# A nanobody interface with a Methylobacterium DUF4102 domain-containing protein

The starting design is a nanobody (VHH) that lies along a helix of its target, a DUF4102 domain-containing protein from Methylobacterium. All structures and binding effects described here come from computation, and none is an experimental observation. Residues are numbered sequentially along each chain, without an antibody numbering scheme.

Target sequence: MSLLNPTAALARAVAGVAAQGFVVVARNTRGDSVYLKPDGCTYALRISNHARTPKQRKNHPDAITSLVIRASTGPAQVDALVETALRNFAGERRKREGDRGGKNDEPAVP

Starting nanobody: QVQLVESGGGLVQPGRSLRLSCAASGYLSKIDHIAWYRQAPGKQRELVASIFSDGSTLYADSVKGRFTISRDNGKNTVYLQMNSLKPEDTAVYYCNVILKDYWGQGTQVTVSS

Co-folded model of the target and the binder:
Amino acid sequence: MSLLNPTAALARAVAGVAAQGFVVVARNTRGDSVYLKPDGCTYALRISNHARTPKQRKNHPDAITSLVIRASTGPAQVDALVETALRNFAGERRKREGDRGGKNDEPAVP
Amino acid sequence: QVQLVESGGGLVQPGRSLRLSCAASGYLSKIDHIAWYRQAPGKQRELVASIFSDGSTLYADSVKGRFTISRDNGKNTVYLQMNSLKPEDTAVYYCNVILKDYWGQGTQVTVSS
Repeated sequence: MSLLNPTAALARAVAGVAAQGFVVVARNTRGDSVYLKPDGCTYALRISNHARTPKQRKNHPDAITSLVIRASTGPAQVDALVETALRNFAGERRKREGDRGGKNDEPAVP
Repeated sequence: QVQLVESGGGLVQPGRSLRLSCAASGYLSKIDHIAWYRQAPGKQRELVASIFSDGSTLYADSVKGRFTISRDNGKNTVYLQMNSLKPEDTAVYYCNVILKDYWGQGTQVTVSS
């Protein structure tokens, strides 16, 4: 099974996230950092070939999770990374939306 | 620099099928990833199906089991076979290289009684 170079791995990861109803809402000038949001969501999932910088954090404060693919990566591994990234995003989204909209919704106490 | 032109759209009844074509003006085999997208009025453009140079595919959950993307490098064409069409599939369909910002005119698919 052939490895995808980092550019192709990024494209596959973006497609995998987009297939779950996310849309690309931003990217950097080079196109190797991509920001996606699900419908109706204020938060973004970042996918990139490189680590997030402080400038990028300042410019995209709505990006709450990030998937970084620096190396050539097989298609199955890209798909597994996407699965993990989607799970991490959903967890971070729930924390932030719960804090905003769930202040009166306390967990059940035994 | 491959140019991609969509065709094959039309008006069909629910439950019917259509096959869309995406004709490339350059070597399709040199493109690692092509996808079909769709955009209904008032909605964001969404990814529907993608195909990669290794022949692997990805589908949006809303079309899995009904739509099939395929590639014919000899004809320089990518296809989208759309079966069991629903009114919710009504949209302009586009093909594009994933992450490219240039979009053609697309091809209209209308699913209506």

On the target helix, Ala11 meets the binder's His33 (CDR1), and Ala15, Ala18 and Ala19 meet framework Leu47. In CDR2, Leu58 rests on target Ala15, while Phe52 packs against target Arg12 and Ser56 hydrogen-bonds to it. In CDR3, Leu99 spans target Val14 in the helix and Val34 in a strand. Its backbone hydrogen-bonds to target Arg27, which also forms a salt bridge with binder Asp101. Framework Gln44 touches target Val23.

Each trial edits the best design so far, called the parent, and is compared with it.

## CDR2 along the target helix

In trial 1, Ser56Ala gives a predicted loss. The serine hydrogen-bonds to target Arg12, whereas alanine has no hydroxyl and only grazes it. Losing this polar partner for the arginine is the likely cost.

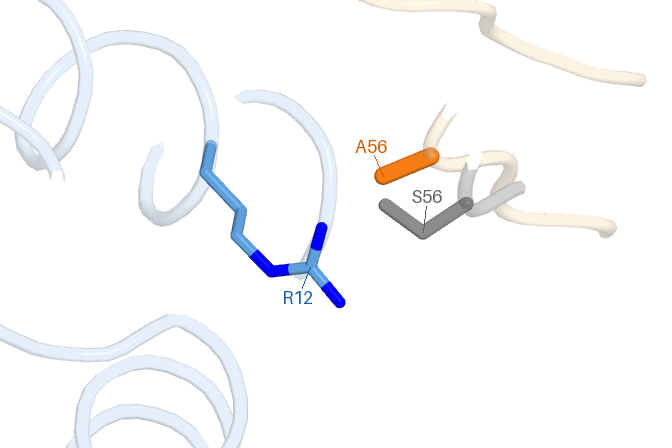
Ser56Ala beside target Arg12, with the old side chain in gray, the new one in orange and target residues in blue. Only one of the repeated predictions is pictured each time, with dashes for its possible hydrogen bonds; a bond that most other predictions lack is treated as absent in the text.

Leu58Thr, in trial 2, underperforms in silico. Leucine covers target Ala15, but the shorter, more polar threonine hardly reaches it. An alanine projects so little from a helix that its partner probably has to supply the length.

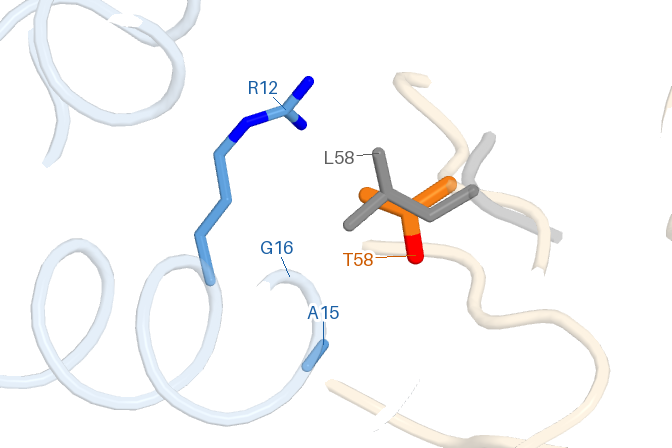
Leu58Thr with target Arg12, Ala15 and Gly16.

Trial 3 makes Phe52Tyr, and the predicted loss is large. Phenylalanine packs against target Arg12, but the variant has no reliable placement on the target. The only addition is a hydroxyl, so the site may lack the room or the hydrogen-bonding partner it needs.

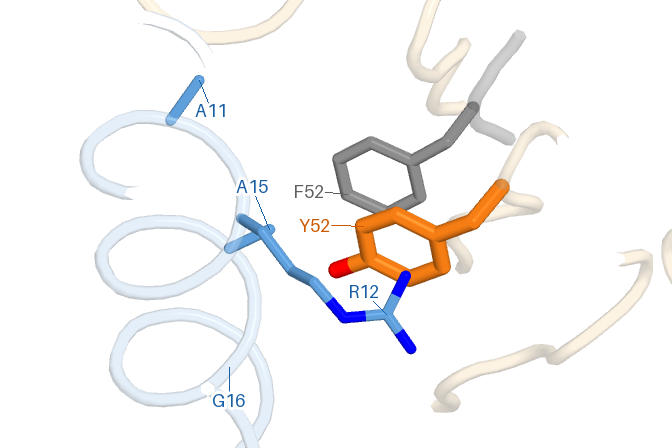
Phe52Tyr with target Ala11, Arg12, Ala15 and Gly16.

With Tyr59Phe in trial 4, predicted binding is essentially unchanged. Either ring only brushes target Ala19, suggesting that this hydroxyl matters little to the interface. Binder Ile98 picks up contact with target Val14 to no evident benefit, and the edit is not kept.

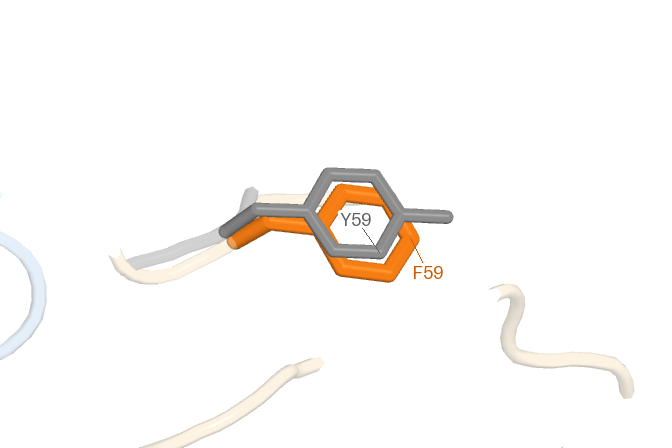
Tyr59Phe, with no target residue near enough to draw.

Leu58Met performs on a par with the parent in silico in trial 5. Methionine keeps the contact with target Ala15 and extends to Arg12 and Gly16. A flexible nonpolar chain seems an adequate substitute, but the wider coverage brings no advantage, and leucine stays.

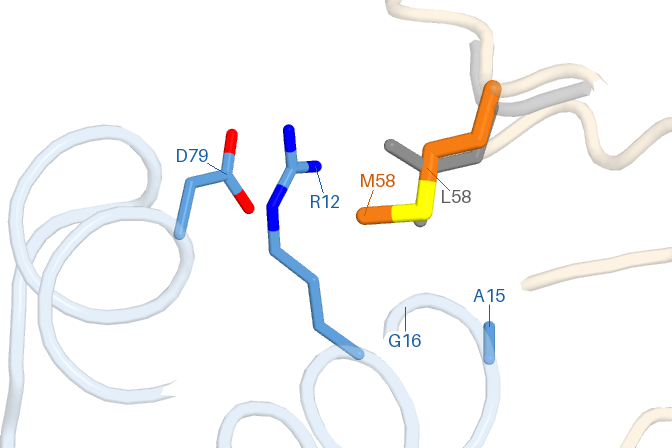
Leu58Met with target Arg12, Ala15, Gly16 and Asp79.

## The CDR1 rim, the CDR3 contact and the CDR2 surface

Trial 6, Asp32Val in CDR1, produces a large predicted loss. The aspartate makes only glancing contact with target Ala8, yet with valine the complex cannot be modelled confidently. So slight a contact does not explain the result; the aspartate may help to shape the loop.

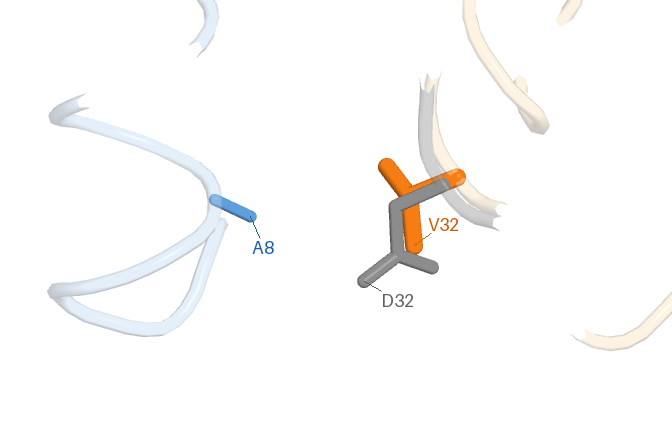
Asp32Val, overlaid on the parent's pose, near target Ala8.

In trial 7, Leu99Phe in CDR3 underperforms in silico. The ring retains the contacts with target Val14 and Val34 and adds packing on Arg27, and the backbone hydrogen bond survives. Binder Leu58 gains target Arg12 and Ile98 gains Val14 and Ala15, but His33 loses Ala11. The larger side chain may shift the binder into a poorer fit despite the new contacts.

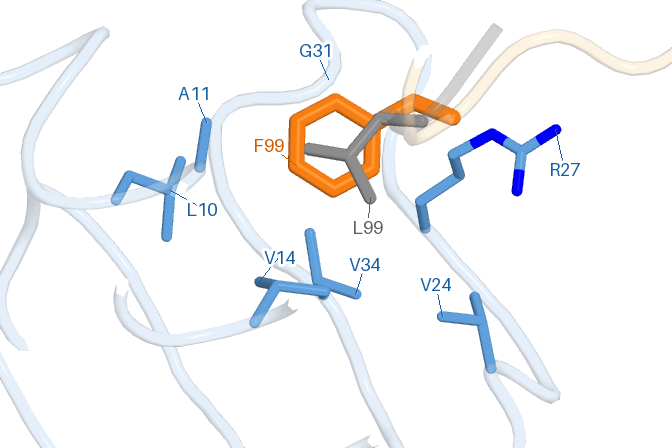
Leu99Phe among target Leu10, Val14, Arg27 and Val34.

A large predicted loss follows Ser50Trp in trial 8. This CDR2 serine sits just within reach of target Ala15, and the tryptophan variant finds no dependable pose. The space against the helix is probably too tight for an indole.

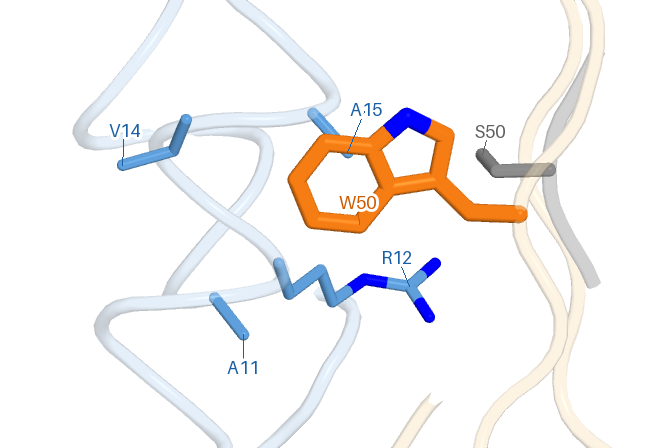
Ser50Trp facing target Ala11, Arg12, Val14 and Ala15.

Asp54Leu, trial 9, underperforms heavily in silico. The aspartate, in CDR2, only skims target Pro75, and leucine leaves the binding arrangement uncertain. The contacts offer little explanation, although aspartate often stabilizes tight turns in ways that leucine cannot.

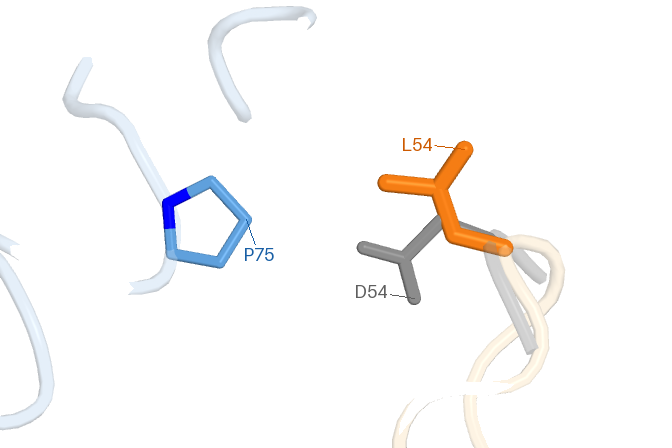
Asp54Leu, overlaid on the parent's pose, near target Pro75.

Trial 10 introduces Asp32Arg, with a large predicted loss. The light contact with target Ala8 gives way to a complex with no trustworthy pose. Since neutral valine also fares badly, charge reversal is unlikely to be the whole cause, and loss of the aspartate itself fits both results.

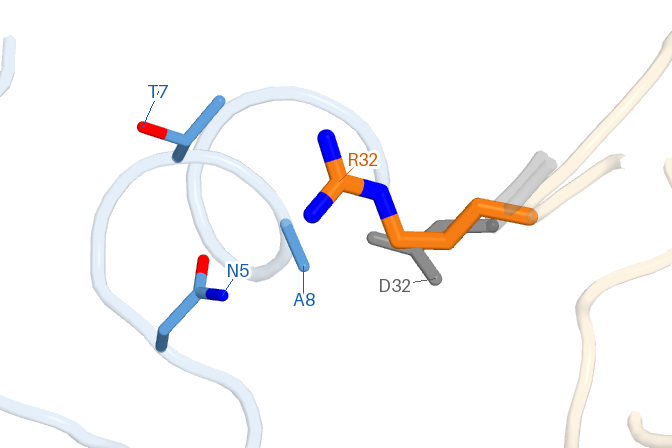
Asp32Arg, overlaid on the parent's pose, near target Asn5, Thr7 and Ala8.

In trial 11, Leu99Ile falls far below the parent in silico. Isoleucine loses the packing on target Val14 and Val34 and the backbone hydrogen bond to Arg27, and merely grazes Arg27 and Gly31. New contacts elsewhere (binder Phe52 with target Ala11, Leu58 with Arg12, Ile98 with Val14) do not compensate. The two side chains are isomers, so shape appears decisive: branching next to the backbone may keep isoleucine from seating between helix and strand.

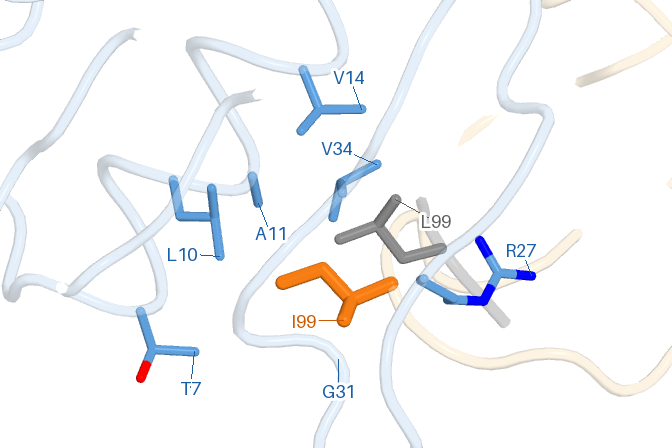
Leu99Ile with target Val14, Arg27, Gly31 and Val34.

For Leu58Trp in trial 12, the predicted loss is large. Leucine's packing on target Ala15 is replaced by an unresolved pose. Together with threonine and methionine, this suggests that the position needs a medium-sized nonpolar chain, long enough to reach the helix without crowding it.

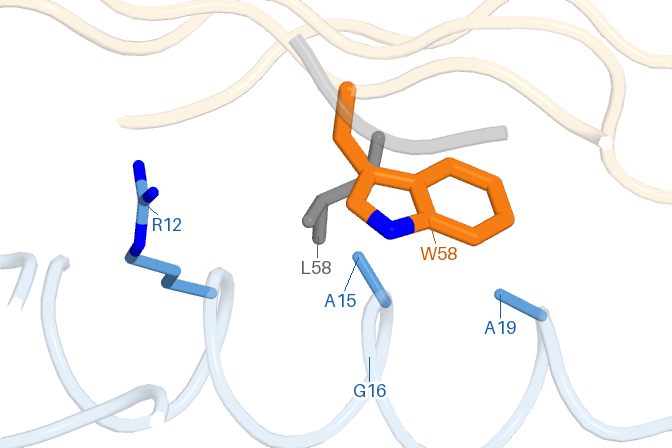
Leu58Trp with target Arg12, Ala15, Gly16 and Ala19.

## CDR1 and the neighboring loops

His33Asn yields a predicted gain in trial 13. Histidine packs on target Ala11, whereas the smaller asparagine only just meets it, and binder Leu99 now packs on target Arg27. Removing the ring may let the binder settle more comfortably against the helix and strands. This variant becomes the parent.

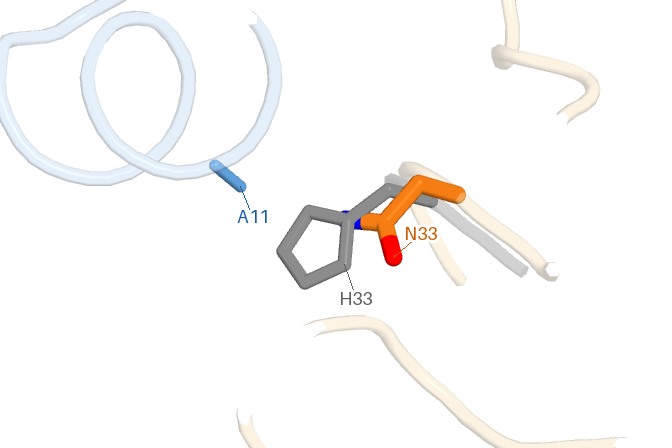
His33Asn beside target Ala11.

Trial 14, Ser50Lys, brings a large predicted loss. Where serine lightly touches target Ala15, lysine leaves no credible pose. Its charge would suit this largely nonpolar face poorly, but tryptophan also does badly, so excess size is the simplest shared explanation.

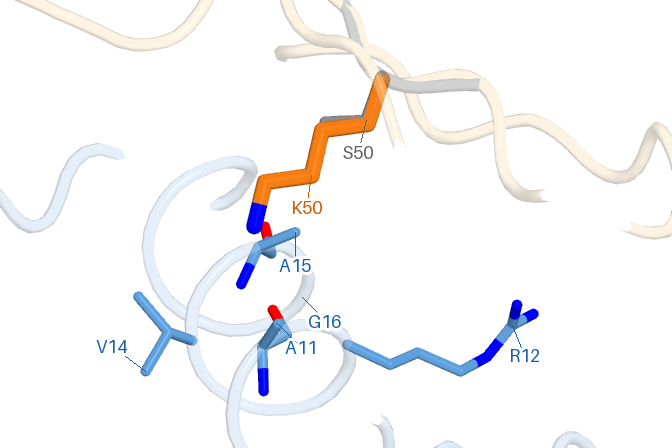
Ser50Lys, overlaid on the parent's pose, with target Ala11, Arg12, Val14, Ala15 and Gly16.

In trial 15, Leu99Asp underperforms by a wide margin in silico. The parent's leucine packs on target Leu10, Val14, Arg27 and Val34 and makes the backbone hydrogen bond to Arg27. Aspartate holds no consistent target contact, and binder Ile98 loses target Ala11. Even with an arginine nearby, a carboxylate appears unable to replace well-fitted hydrophobic packing.

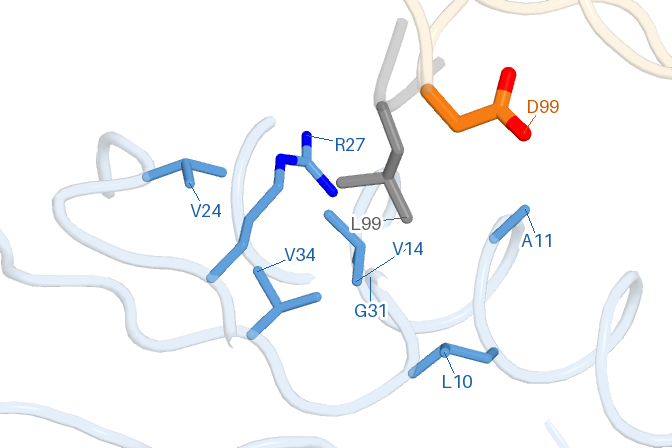
Leu99Asp among target Leu10, Val14, Arg27 and Val34.

Phe52Tyr, now on the Asn33 parent in trial 16, again gives a large predicted loss. Phenylalanine packs on target Arg12, and the tyrosine variant cannot be placed with confidence. Shrinking binder residue 33 apparently does not make the hydroxyl acceptable.

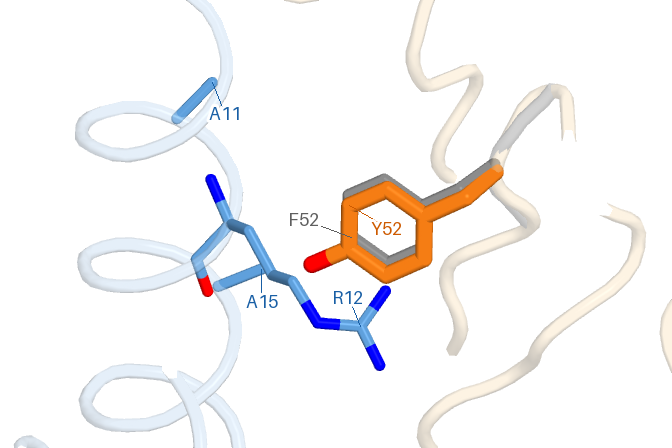
Phe52Tyr, overlaid on the parent's pose, with target Ala11, Arg12 and Ala15.

Trial 17 makes Ile31Leu in CDR1, which outperforms the parent in silico. Neither side chain has a persistent contact with the target. However, binder Asn33 now packs on target Ala8 and Ala11 and Phe52 gains Ala15, while Leu99 gives up packing on Arg27 and Val34. The benefit is presumably indirect, perhaps from a change in loop shape that draws the binder onto the helix. The edit joins Asn33 in the new parent.

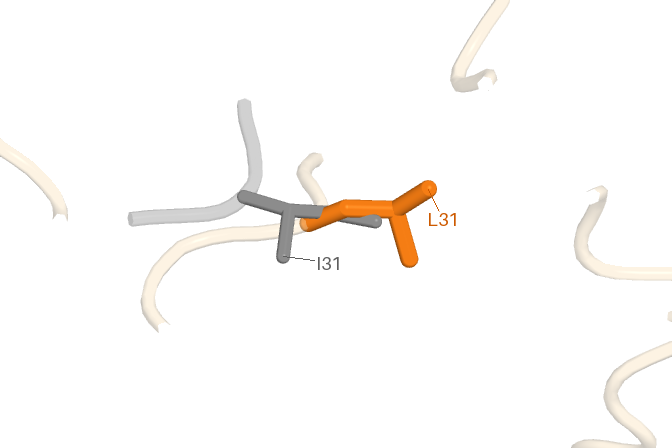
Ile31Leu, with no target residue near enough to draw.

Phe52Met causes a large predicted loss in trial 18. The ring lies against target Arg12 and Ala15, and methionine supports no well-defined pose. With the tyrosine results, this points to a need for a flat, wholly nonpolar ring, a shape well suited to lying along an arginine side chain.

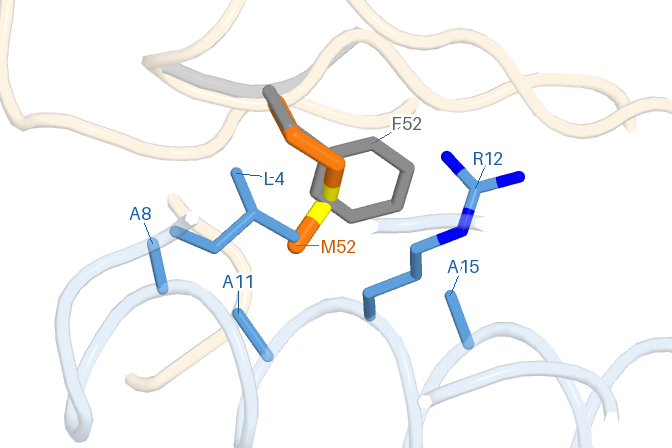
Phe52Met, overlaid on the parent's pose, with target Ala8, Ala11, Arg12 and Ala15.

In trial 19, Asp54Leu on the Leu31+Asn33 parent underperforms severely in silico. The aspartate now packs on Leu4 in a target loop, yet leucine again leaves the pose undetermined despite that hydrophobic neighbor. This is consistent with a structural role for the aspartate in CDR2.

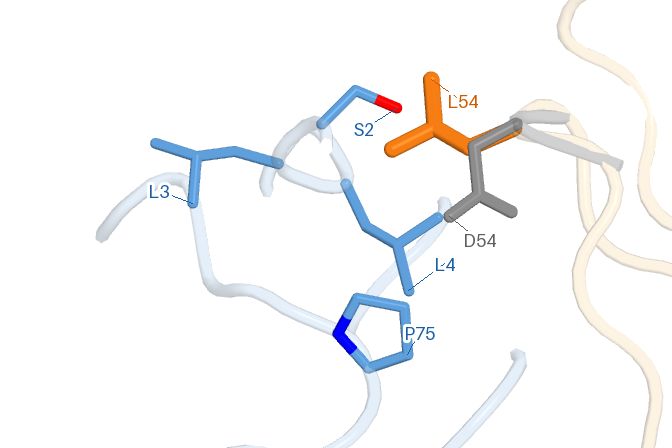
Asp54Leu, overlaid on the parent's pose, with target Ser2, Leu3, Leu4 and Pro75.

## The resulting interface

The best design is Ile31Leu+His33Asn. It far outperforms the starting nanobody in silico, and its interface is modelled with confidence.

Final nanobody: QVQLVESGGGLVQPGRSLRLSCAASGYLSKLDNIAWYRQAPGKQRELVASIFSDGSTLYADSVKGRFTISRDNGKNTVYLQMNSLKPEDTAVYYCNVILKDYWGQGTQVTVSS

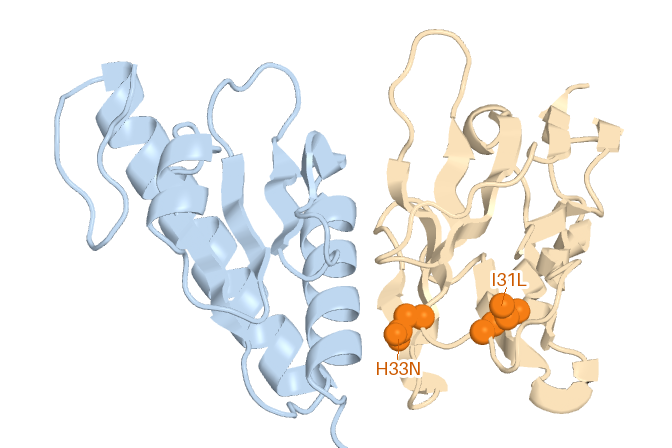
The final complex, with the target in pale blue, the binder in pale orange and the side chains that differ from the start as orange spheres.

The predictions favor a close, mostly nonpolar fit along the target's alanine-rich helix. Binder Phe52 covers target Arg12 and Ala15, and neither tyrosine nor methionine replaces it. Position 58 calls for leucine or methionine over target Arg12, Ala15 and Gly16. Position 99 favors leucine, which ends up against target Leu10, Ala11 and Val14. Binder Leu47, Ile98 and Gln44 add packing on the helix and on target Val23, although no trial tests them.

The target's arginines take polar partners. Arg12 hydrogen-bonds to binder Ser56, which is preferred to alanine, and to the backbone of Thr57. Arg27 keeps its salt bridge with binder Asp101, another untested position. In CDR1, the predictions favor the compact Asn33 against target Ala8 and Ala11, with Leu31 apparently acting indirectly.

The predictions argue against bulk at binder positions 50 and 58, a short polar residue at 58, and an aromatic, β-branched or acidic residue at 99. They also favor retaining Asp32 and Asp54, whose modest contacts understate the cost of replacing them. On this target, additional contacts alone do not ensure a predicted gain, and side-chain shape appears to count for more.